Side-chain edits in a nanobody directed at a bacterial phosphatase-like domain

Target sequence: MLNDHPINVPNLCSPNPDTLACGLPSEQDLKDAAQKGIKTVINLCPVEETPPSEPEAVAQLGMTYINIPIRGPQDLTRDAAKQLAEIMDDCSNHPVLIHCRSANRVGALITLKEYWHEGKSQEEALAVGRRSGLTMLEQGVIEIMRQQPA

Starting nanobody (VHH) sequence: QVKLEESGGGLVQAGGSLRLSCAASERAISKASMAWFRQAPGAEREFVAVISHDGGLTYYADSVKGRFTISRDNAKVTVYLQMNNLKREDTAVYFCAVDDFDSLRTSASDYAYWGQGTQVTVSS

The two are predicted to dock like this:
């Protein structure tokens, strides 16, 4: 569905048909997402990294806005991954757009969600993460999983 | 493996200019913020400048604002620091660093990836 109608967002990744991972969307990108049927926008940027208009713009377009702030490795926690899992497990929230500044934090948190809360092996979780924007943070995520087994 | 190599340091007279470069070993660094820090003898590393992954946001320390310009070339995975109107207090070892969260962090303790540094000496 979403893959048949690409959305012009920075660093776009699509780990499955109902999920888009990307970098920081513009206001026009958010309009395009709403038109293509996105129901939920999950922002992993802290408030200070987020355009001030984004929460209101998302709401005015009829989409749900959720913020799970990830500033650094201390925020890549079981609780943050669990919050993401609970949102994504609710079918009424889909399709979902998950973003940060360059998608890398999205890939990181998705990896940890898959490993800690979705029953994936370390290798399976990393494969999902790579499809979801995981690049620069991969070694840090591997170390987190090693220190905090599922 | 992340490796950062600074170049362009040297001896320069006050009022002069230098351009520092920092080449990164991995393509993935184009998705990260890159920063310059400096350290004078006996001092802590001091934030100088940071630039977002796409070059769209920059922040500078007050002491260098208006004189230094950070830029990047993601095709070469390289960050630059153009230093103009150099002063004696700019004498330091300059370090390149990578913020893999692309969060534009300005504290040295937030950075895990560092170059070996390049010396800048400003003579009177």
């Amino acid at each position: 569905m979403l893959n048949d109608h690409p959305i012009n967002v920075p660093n776009l990744c699509s780990p499955n048909p109902d999920t888009l991972a990307c970098g920081l969307p513009s206001e026009q990108d958010l309009k395009d997402a709403a038109q293509k049927g996105i129901k939920t926008v999950i922002n992993l940027c802290p408030v200070e990294e987020t355009p001030p208009s984004e929460p209101e713009a998302v709401a005015q377009l009829g989409m749900t806005y959720i913020n799970i702030p990830i500033r650094g490795p201390q925020d890549l926690t079981r609780d943050a991954a669990k919050q993401l899992a609970e949102i994504m497990d609710d079918c009424s929230n889909h399709p979902v757009l998950i973003h940060c500044r360059s998608a890398n934090r999205v890939g990181a948190l998705i990896t940890l969600k898959e490993y800690w809360h979705e029953g994936k092996s370390q290798e399976e979780a990393l494969a999902v993460g790579r499809r979801s924007g995981l690049t620069m943070l991969e070694q840090g995520v591997i170390e987190i999983m090693r220190q905090q087994p599922a | 493996q992340v490796k950062l190599e600074e170049s362009g340091g040297g001896l320069v007279q006050a009022g002069g200019s230098l351009r520092l470069s920092c080449a990164a070993s991995e393509r993935a660094i184009s998705k990260a913020s890159m920063a310059w820090f400096r350290q004078a003898p006996g001092a802590e590393r001091e934030f100088v400048a940071v630039i977002s992954h796409d070059g769209g946001l920059t922040y500078y320390a007050d002491s260098v604002k208006g004189r230094f310009t950070i830029s990047r070339d993601n095709a070469k995975v390289t960050v630059y620091l153009q230093m103009n109107n150099l002063k004696r207090e700019d004498t330091a070892v300059y370090f390149c660093a990578v913020d893999d969260f692309d969060s534009l962090r300005t504290s040295a303790s937030d950075y895990a990836y560092w170059g070996q540094g390049t010396q800048v000496t400003v003579s009177s």

The target is a beta-lactamase hydrolase-like protein phosphatase-like domain-containing protein from Gammaproteobacteria. Residues are numbered sequentially along each chain, without an antibody numbering scheme. All structures and outcomes here rest on computed predictions, not on measurements.

The site is built mostly from loops. In the starting design, Phe101 of the binder's CDR3 lies in a pocket formed by target Ile70, Arg71, Gly72, Pro73, Leu76, Arg105 and Leu137. Target Met136 is surrounded by binder Val2, Ala28, Ile29, Asp100 and Tyr113. Target Arg101 forms a salt bridge with binder Asp102, and target Glu49 a hydrogen bond with binder Ser103. Each candidate is made by editing the template, the best binder so far, and is compared with it.

The interface after Leu57 to Ser and Phe101 to Leu is predicted to be far less stable. In the template, Leu57 of CDR2 only grazes target Arg101, whereas Phe101 occupies the pocket. Leucine is smaller and may fill that space poorly, but the candidate has no reliable pose and does not separate the two edits.

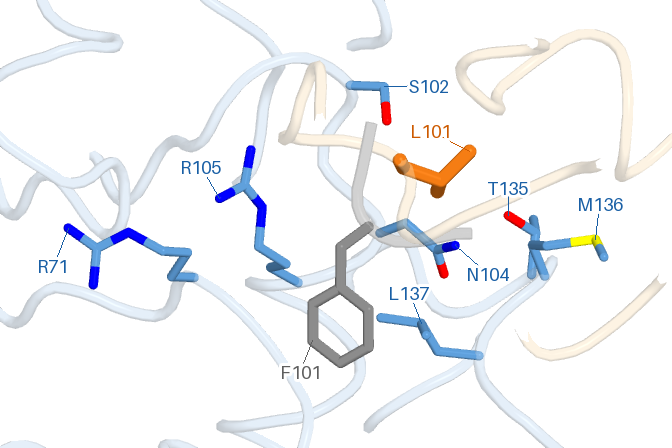
Phe101 to Leu is overlaid on the template's pose near target Arg71, Arg105 and Leu137, with the old side chain gray, the new one orange and target residues blue. Only one of the repeated predictions is pictured each time, with dashes for its possible hydrogen bonds; the text follows the consensus of the predictions, so the two can differ.

Compared with the template, the candidate carrying Ala32 to Pro and Tyr113 to Asn shows a large loss of predicted affinity. Both original residues border target Met136, Ala32 of CDR1 marginally and Tyr113 of CDR3 through real packing. Proline could distort its loop, and asparagine offers methionine little nonpolar surface. Either might explain why the binder can no longer be placed with confidence.

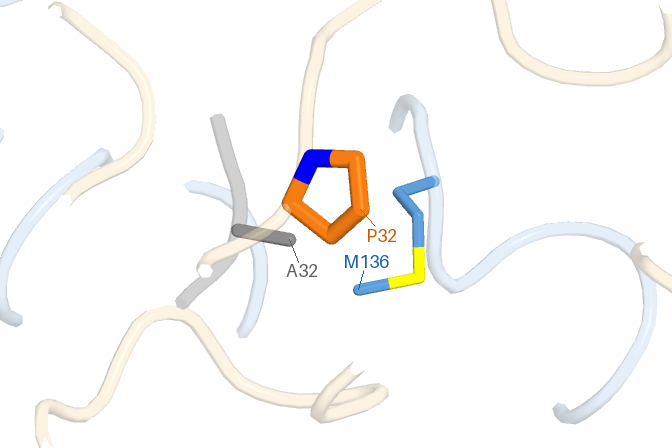
Ala32 to Pro is shown beside target Met136.

Asp102 to Arg is predicted to weaken binding greatly. The aspartate meets target Arg101 through packing, a salt bridge and a backbone hydrogen bond. No convincing complex emerges with arginine, which would bring both extra bulk and a like charge to that spot.

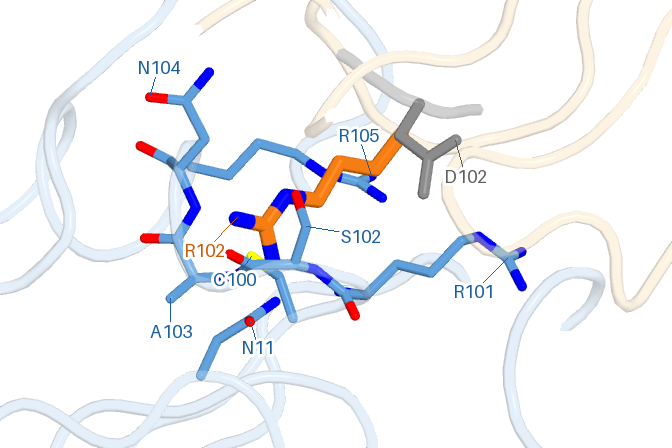
Asp102 to Arg is overlaid on the template's pose near target Arg101, Ser102, Asn104 and Arg105.

Under Asp102 to Glu, modelled binding is also far worse, and the pose is again uncertain. Glutamate keeps the charge that pairs with target Arg101 and adds only a methylene group. Charge alone therefore seems insufficient, and the position probably needs the short reach of aspartate.

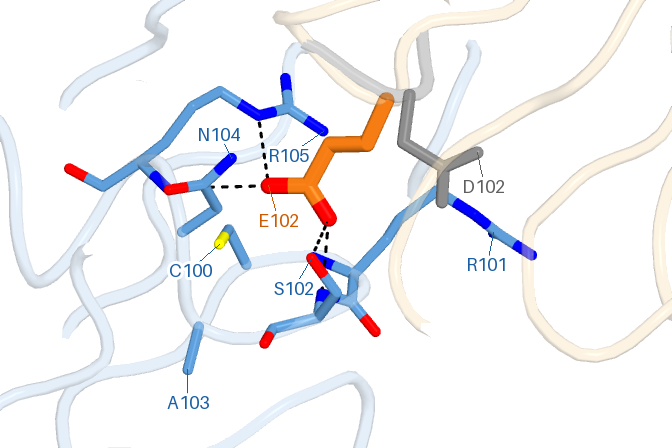
Asp102 to Glu is shown with target residues Cys100 through Arg105.

Together, Leu57 to Trp, Leu104 to Phe and Arg105 to Tyr sharply lower predicted affinity. The two leucines only brush target Arg101, and binder Arg105 sits loosely beside target Arg71, Gly72 and Pro73. Aromatic rings may crowd this rim or reshape CDR3, but without a dependable pose the cause stays open. The starting design remains the template.

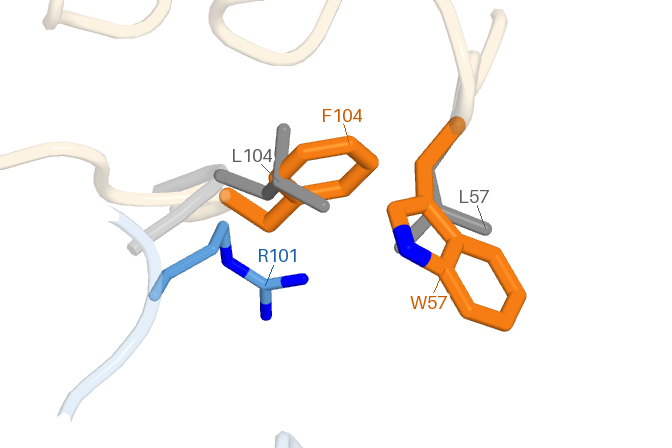
Leu57 to Trp and Leu104 to Phe are overlaid on the template's pose near target Arg101.

After Lys31 to Ser and His53 to Ser, the interface is predicted to be more stable. Position 31 in CDR1 keeps its backbone hydrogen bond to target Ser102, while position 53 in CDR2 largely withdraws from target Arg101 and Ser102. Binder Asp54 now forms a salt bridge with that arginine and binder Leu57 packs against it, although Asp102 loses its backbone bond there. Binder Ser103 also gains packing on target Arg71. Less bulk and less positive charge may let CDR2 settle around the arginine, though neither edit can be credited alone. Both enter the template.

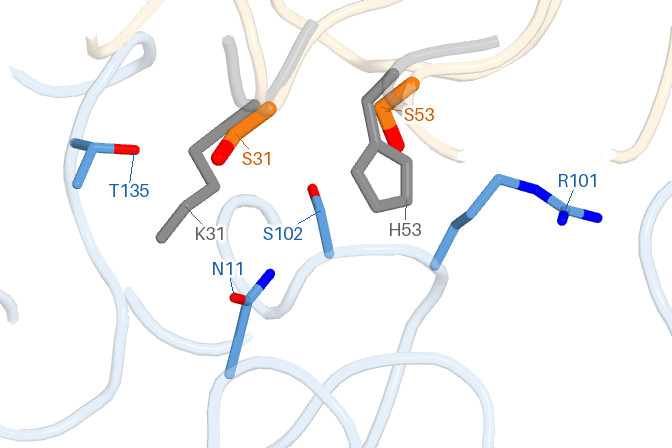
Lys31 to Ser and His53 to Ser are shown with target Asn11, Arg101, Ser102 and Thr135.

Relative to this template, the candidate with Ser52 to Glu shows a large drop in computed affinity. Ser52 of CDR2 makes only glancing contact with target Arg101, so an acid might seem a natural partner. Yet no trustworthy pose results, perhaps because the longer side chain lacks room near an arginine already paired with binder acids.

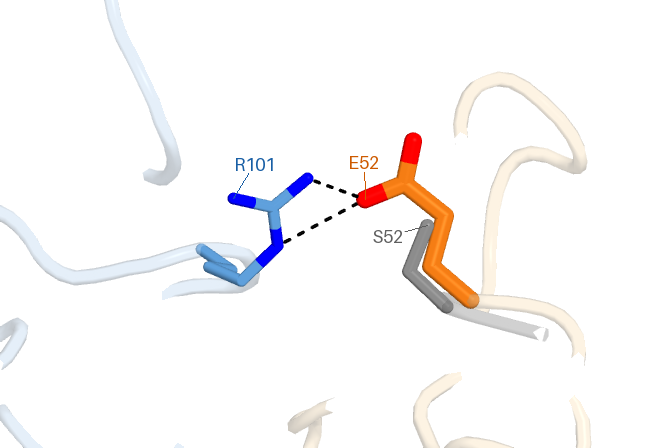
Ser52 to Glu is shown beside target Arg101.

Leu57 to Lys, combined with Val98 to Asn, is expected to weaken binding severely. Leu57 now rests against target Arg101, where lysine could be repelled. Val98 of CDR3 lies at the edge of target Met136, where a polar amide is a less natural neighbour. The candidate cannot be positioned reliably, and either edit may be responsible.

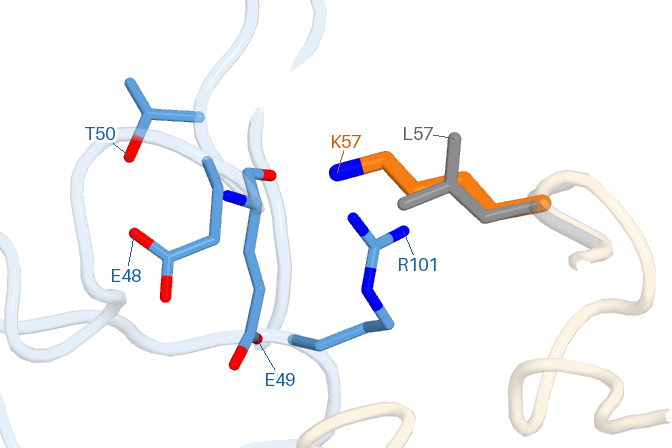
Leu57 to Lys is overlaid on the template's pose near target Glu48, Glu49, Thr50 and Arg101.

With Phe101 to Leu alone, predicted binding is far worse. The template's ring contacts target Ile70, Gly72, Pro73, Leu76, Arg105 and Leu137, while the leucine candidate finds no well-defined pose. Now isolated from Leu57 to Ser, the edit suggests that hydrophobicity is not enough and that the pocket prefers a broad, flat ring.

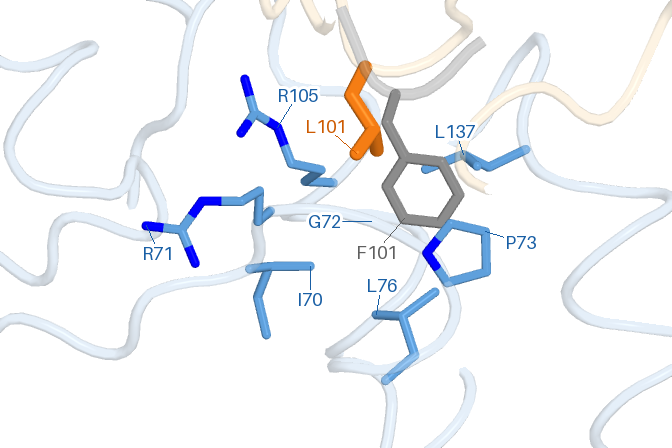
Phe101 to Leu is shown among target Ile70, Pro73, Leu76, Arg105 and Leu137.

The effect of Asp100 to Glu is to raise predicted affinity. Both acids pack against target Met136 and Leu137, but Glu100 also makes a backbone hydrogen bond to target Asn104, a contact seen in the starting design and absent from the current template. The longer side chain may let the CDR3 backbone sit more favourably. This edit is carried forward.

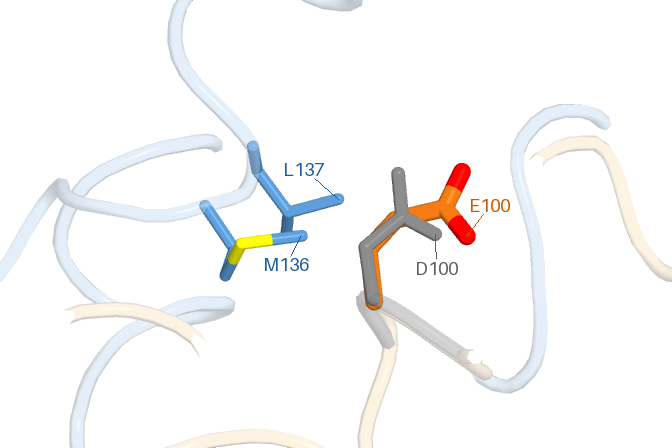
Asp100 to Glu is shown with target Met136 and Leu137.

The modelled interface after Ser109 to Glu is about as stable as before. Neither residue at this CDR3 position holds a persistent contact with the target, so the added charge probably has little to act on. The template keeps serine.

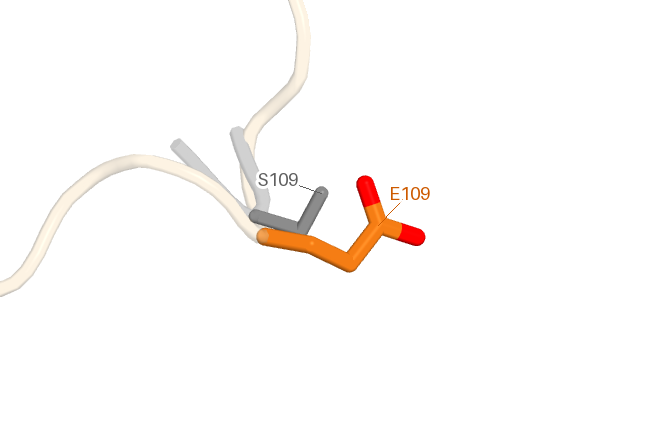
Ser109 to Glu is shown with no target residue close enough to draw.

Against the template, the candidate bearing Asp54 to Ser shows a steep loss of predicted affinity. The salt bridge and packing between Asp54 and target Arg101 disappear, and serine makes no lasting contact in their place. Binder Leu57 also loses its hold on the arginine. Although Asp102 regains its backbone bond there, that apparently cannot replace the CDR2 charge pair.

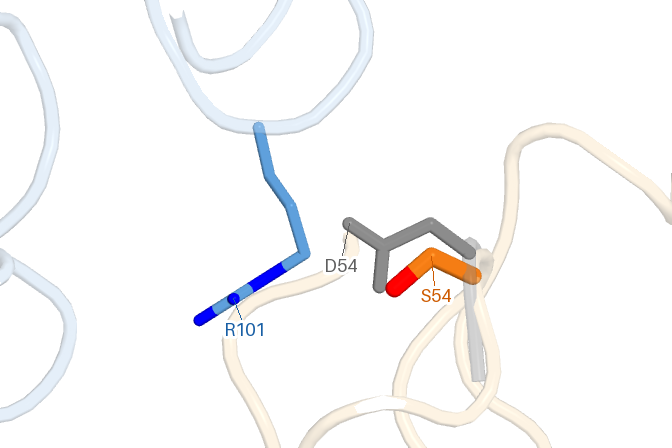
Asp54 to Ser is shown beside target Arg101.

Ile29 to Val strengthens predicted binding. This CDR1 residue still packs against target Met136 despite losing a carbon, and binder Val98 now does so too. The smaller side chain plausibly lets the surrounding residues close more snugly around the methionine. Val29 joins the template.

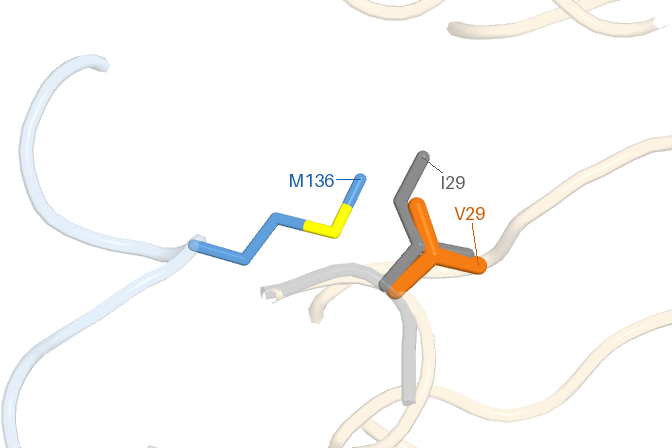
Ile29 to Val is shown beside target Met136.

Under Phe101 to Asp and Arg105 to His, computed binding is far worse, with no credible pose. Aspartate would put a small charged group into the largely nonpolar pocket that holds the ring, while histidine may lose the packing that binder Arg105 now makes on target Arg71. The earlier leucine result makes the missing ring a likely cause, though both edits could contribute.

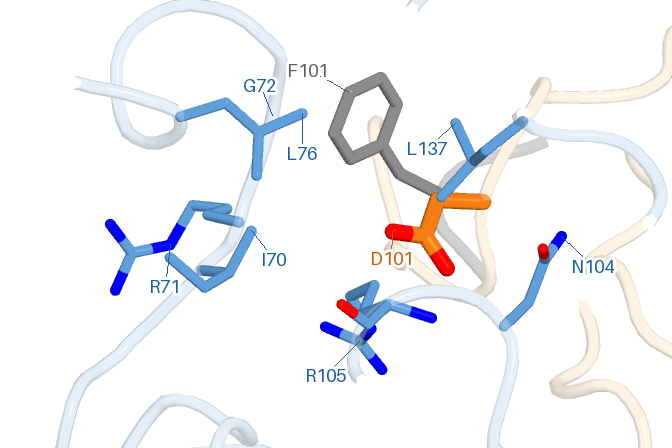
Phe101 to Asp is overlaid on the template's pose among target Ile70, Leu76, Arg105 and Leu137.

Changing Ser53 to Gln lowers predicted affinity substantially. Glutamine packs against target Ser102, which serine scarcely reaches, and binder Val2 gains contact with target Met136. However, binder Asp54, Leu57 and Val98 lose their packing on target Arg101, Glu49 and Met136, respectively. As the original histidine also suggests, a larger residue at 53 may make its own contact at the expense of its neighbours.

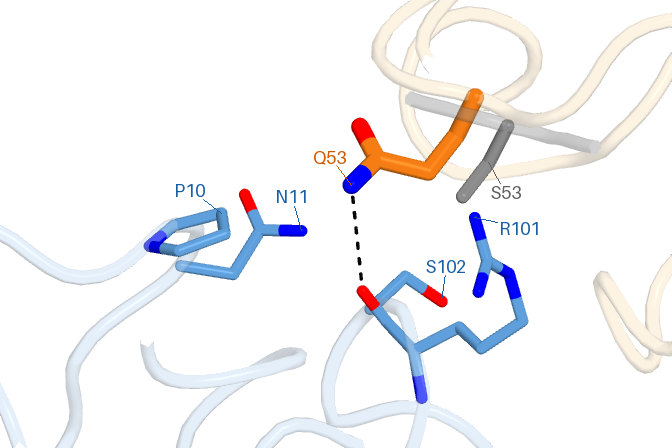
Ser53 to Gln is shown with target Pro10, Asn11, Arg101 and Ser102.

The interface after Ala28 to Val, Phe101 to Tyr and Ser103 to Gln is predicted to be more stable. Val28 packs against target Thr135 and Met136, which alanine only skims in the template. Tyr101 keeps the ring's packing throughout the pocket, although the backbone bonds from binder positions 101 and 102 to target Arg105 are lost. Gln103 stays against target Arg71 but trades a hydrogen bond to that residue's backbone for one to target Glu49.

Elsewhere, binder Val2 packs against target Met136, and binder Ser31 gains packing on target Asn104 and a hydrogen bond to target Thr135. Modest enlargement seems to improve the fit at several points, though the share of each edit is unknown. All three pass into the template.

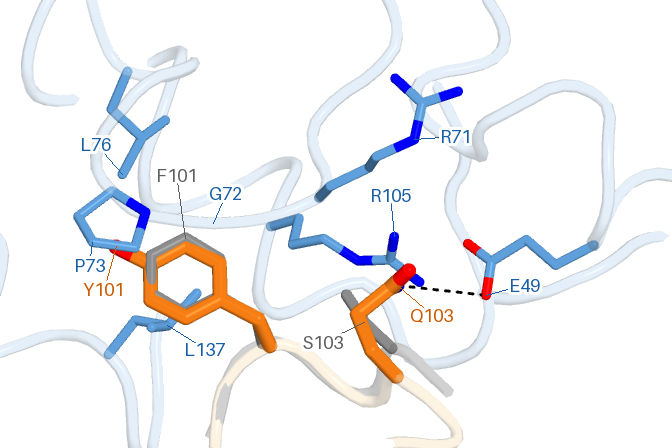
Phe101 to Tyr and Ser103 to Gln are shown with target Glu49, Arg71, Pro73, Leu76, Arg105 and Leu137.

In comparison with that template, the candidate carrying Glu100 to Met and Gln103 to Ser shows a large loss of expected affinity. Met100 still touches target Met136 but gives up the packing on Leu137 and the backbone bond to Asn104. Ser103 returns to bonding with the backbone of target Arg71 and releases Glu49. The recent gains at binder Val2 and Ser31 vanish, and new contacts from binder Asp102 and Arg105 apparently fail to compensate. Since earlier templates tolerate Ser103, methionine is the likelier cause, but it is not tested alone. Neither edit is kept.

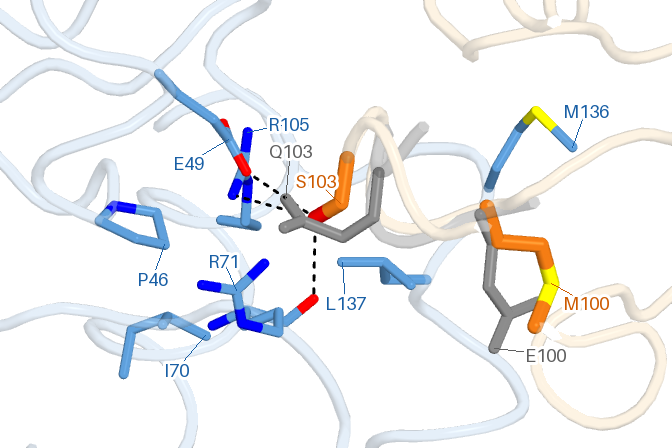
Glu100 to Met and Gln103 to Ser are shown with target Glu49, Arg71, Met136 and Leu137.

The best design overall thus carries Ala28 to Val, Ile29 to Val, Lys31 to Ser, His53 to Ser, Asp100 to Glu, Phe101 to Tyr and Ser103 to Gln. It is predicted to bind far better than the starting design, and its interface is modelled with confidence.

Final sequence: QVKLEESGGGLVQAGGSLRLSCAASERVVSSASMAWFRQAPGAEREFVAVISSDGGLTYYADSVKGRFTISRDNAKVTVYLQMNNLKREDTAVYFCAVDEYDQLRTSASDYAYWGQGTQVTVSS

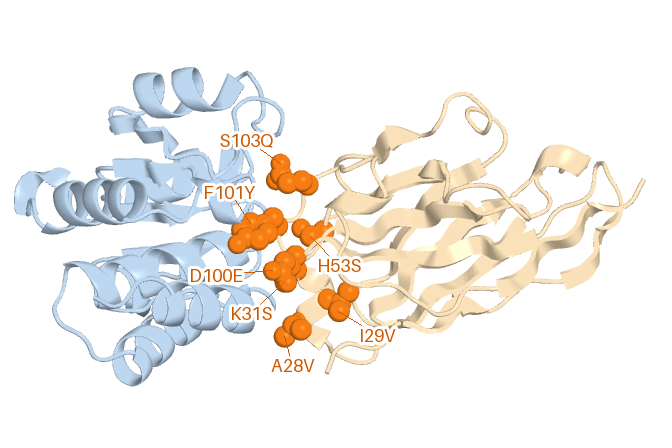
The whole final complex is shown with the target pale blue, the binder pale orange and the side chains that differ from the start as orange spheres.

The predictions favour a binder that serves three parts of this target. The pocket lined by target Ile70, Pro73, Leu76 and Leu137 calls for an aromatic ring at binder position 101, either phenylalanine or tyrosine. Target Arg101 is best met by binder aspartates at 54 and 102, with Leu57 alongside and small serines at 52 and 53. Target Met136 suits a compact nonpolar surround of binder valines at 2, 28, 29 and 98 together with Tyr113, and glutamate is preferred to aspartate at the adjoining position 100. Binder Ser31 and Gln103 add hydrogen bonds to target Thr135 and Glu49, although each is supported only in combination with other edits.

The predictions disfavour removing the ring at binder position 101, removing the acid at 54, and lengthening the side chain at 52, 53 or 102, even when its charge looks complementary. On the less direct evidence of combined edits, they also argue against aromatic bulk around target Arg101 and against polar replacements for the binder's nonpolar residues around target Met136.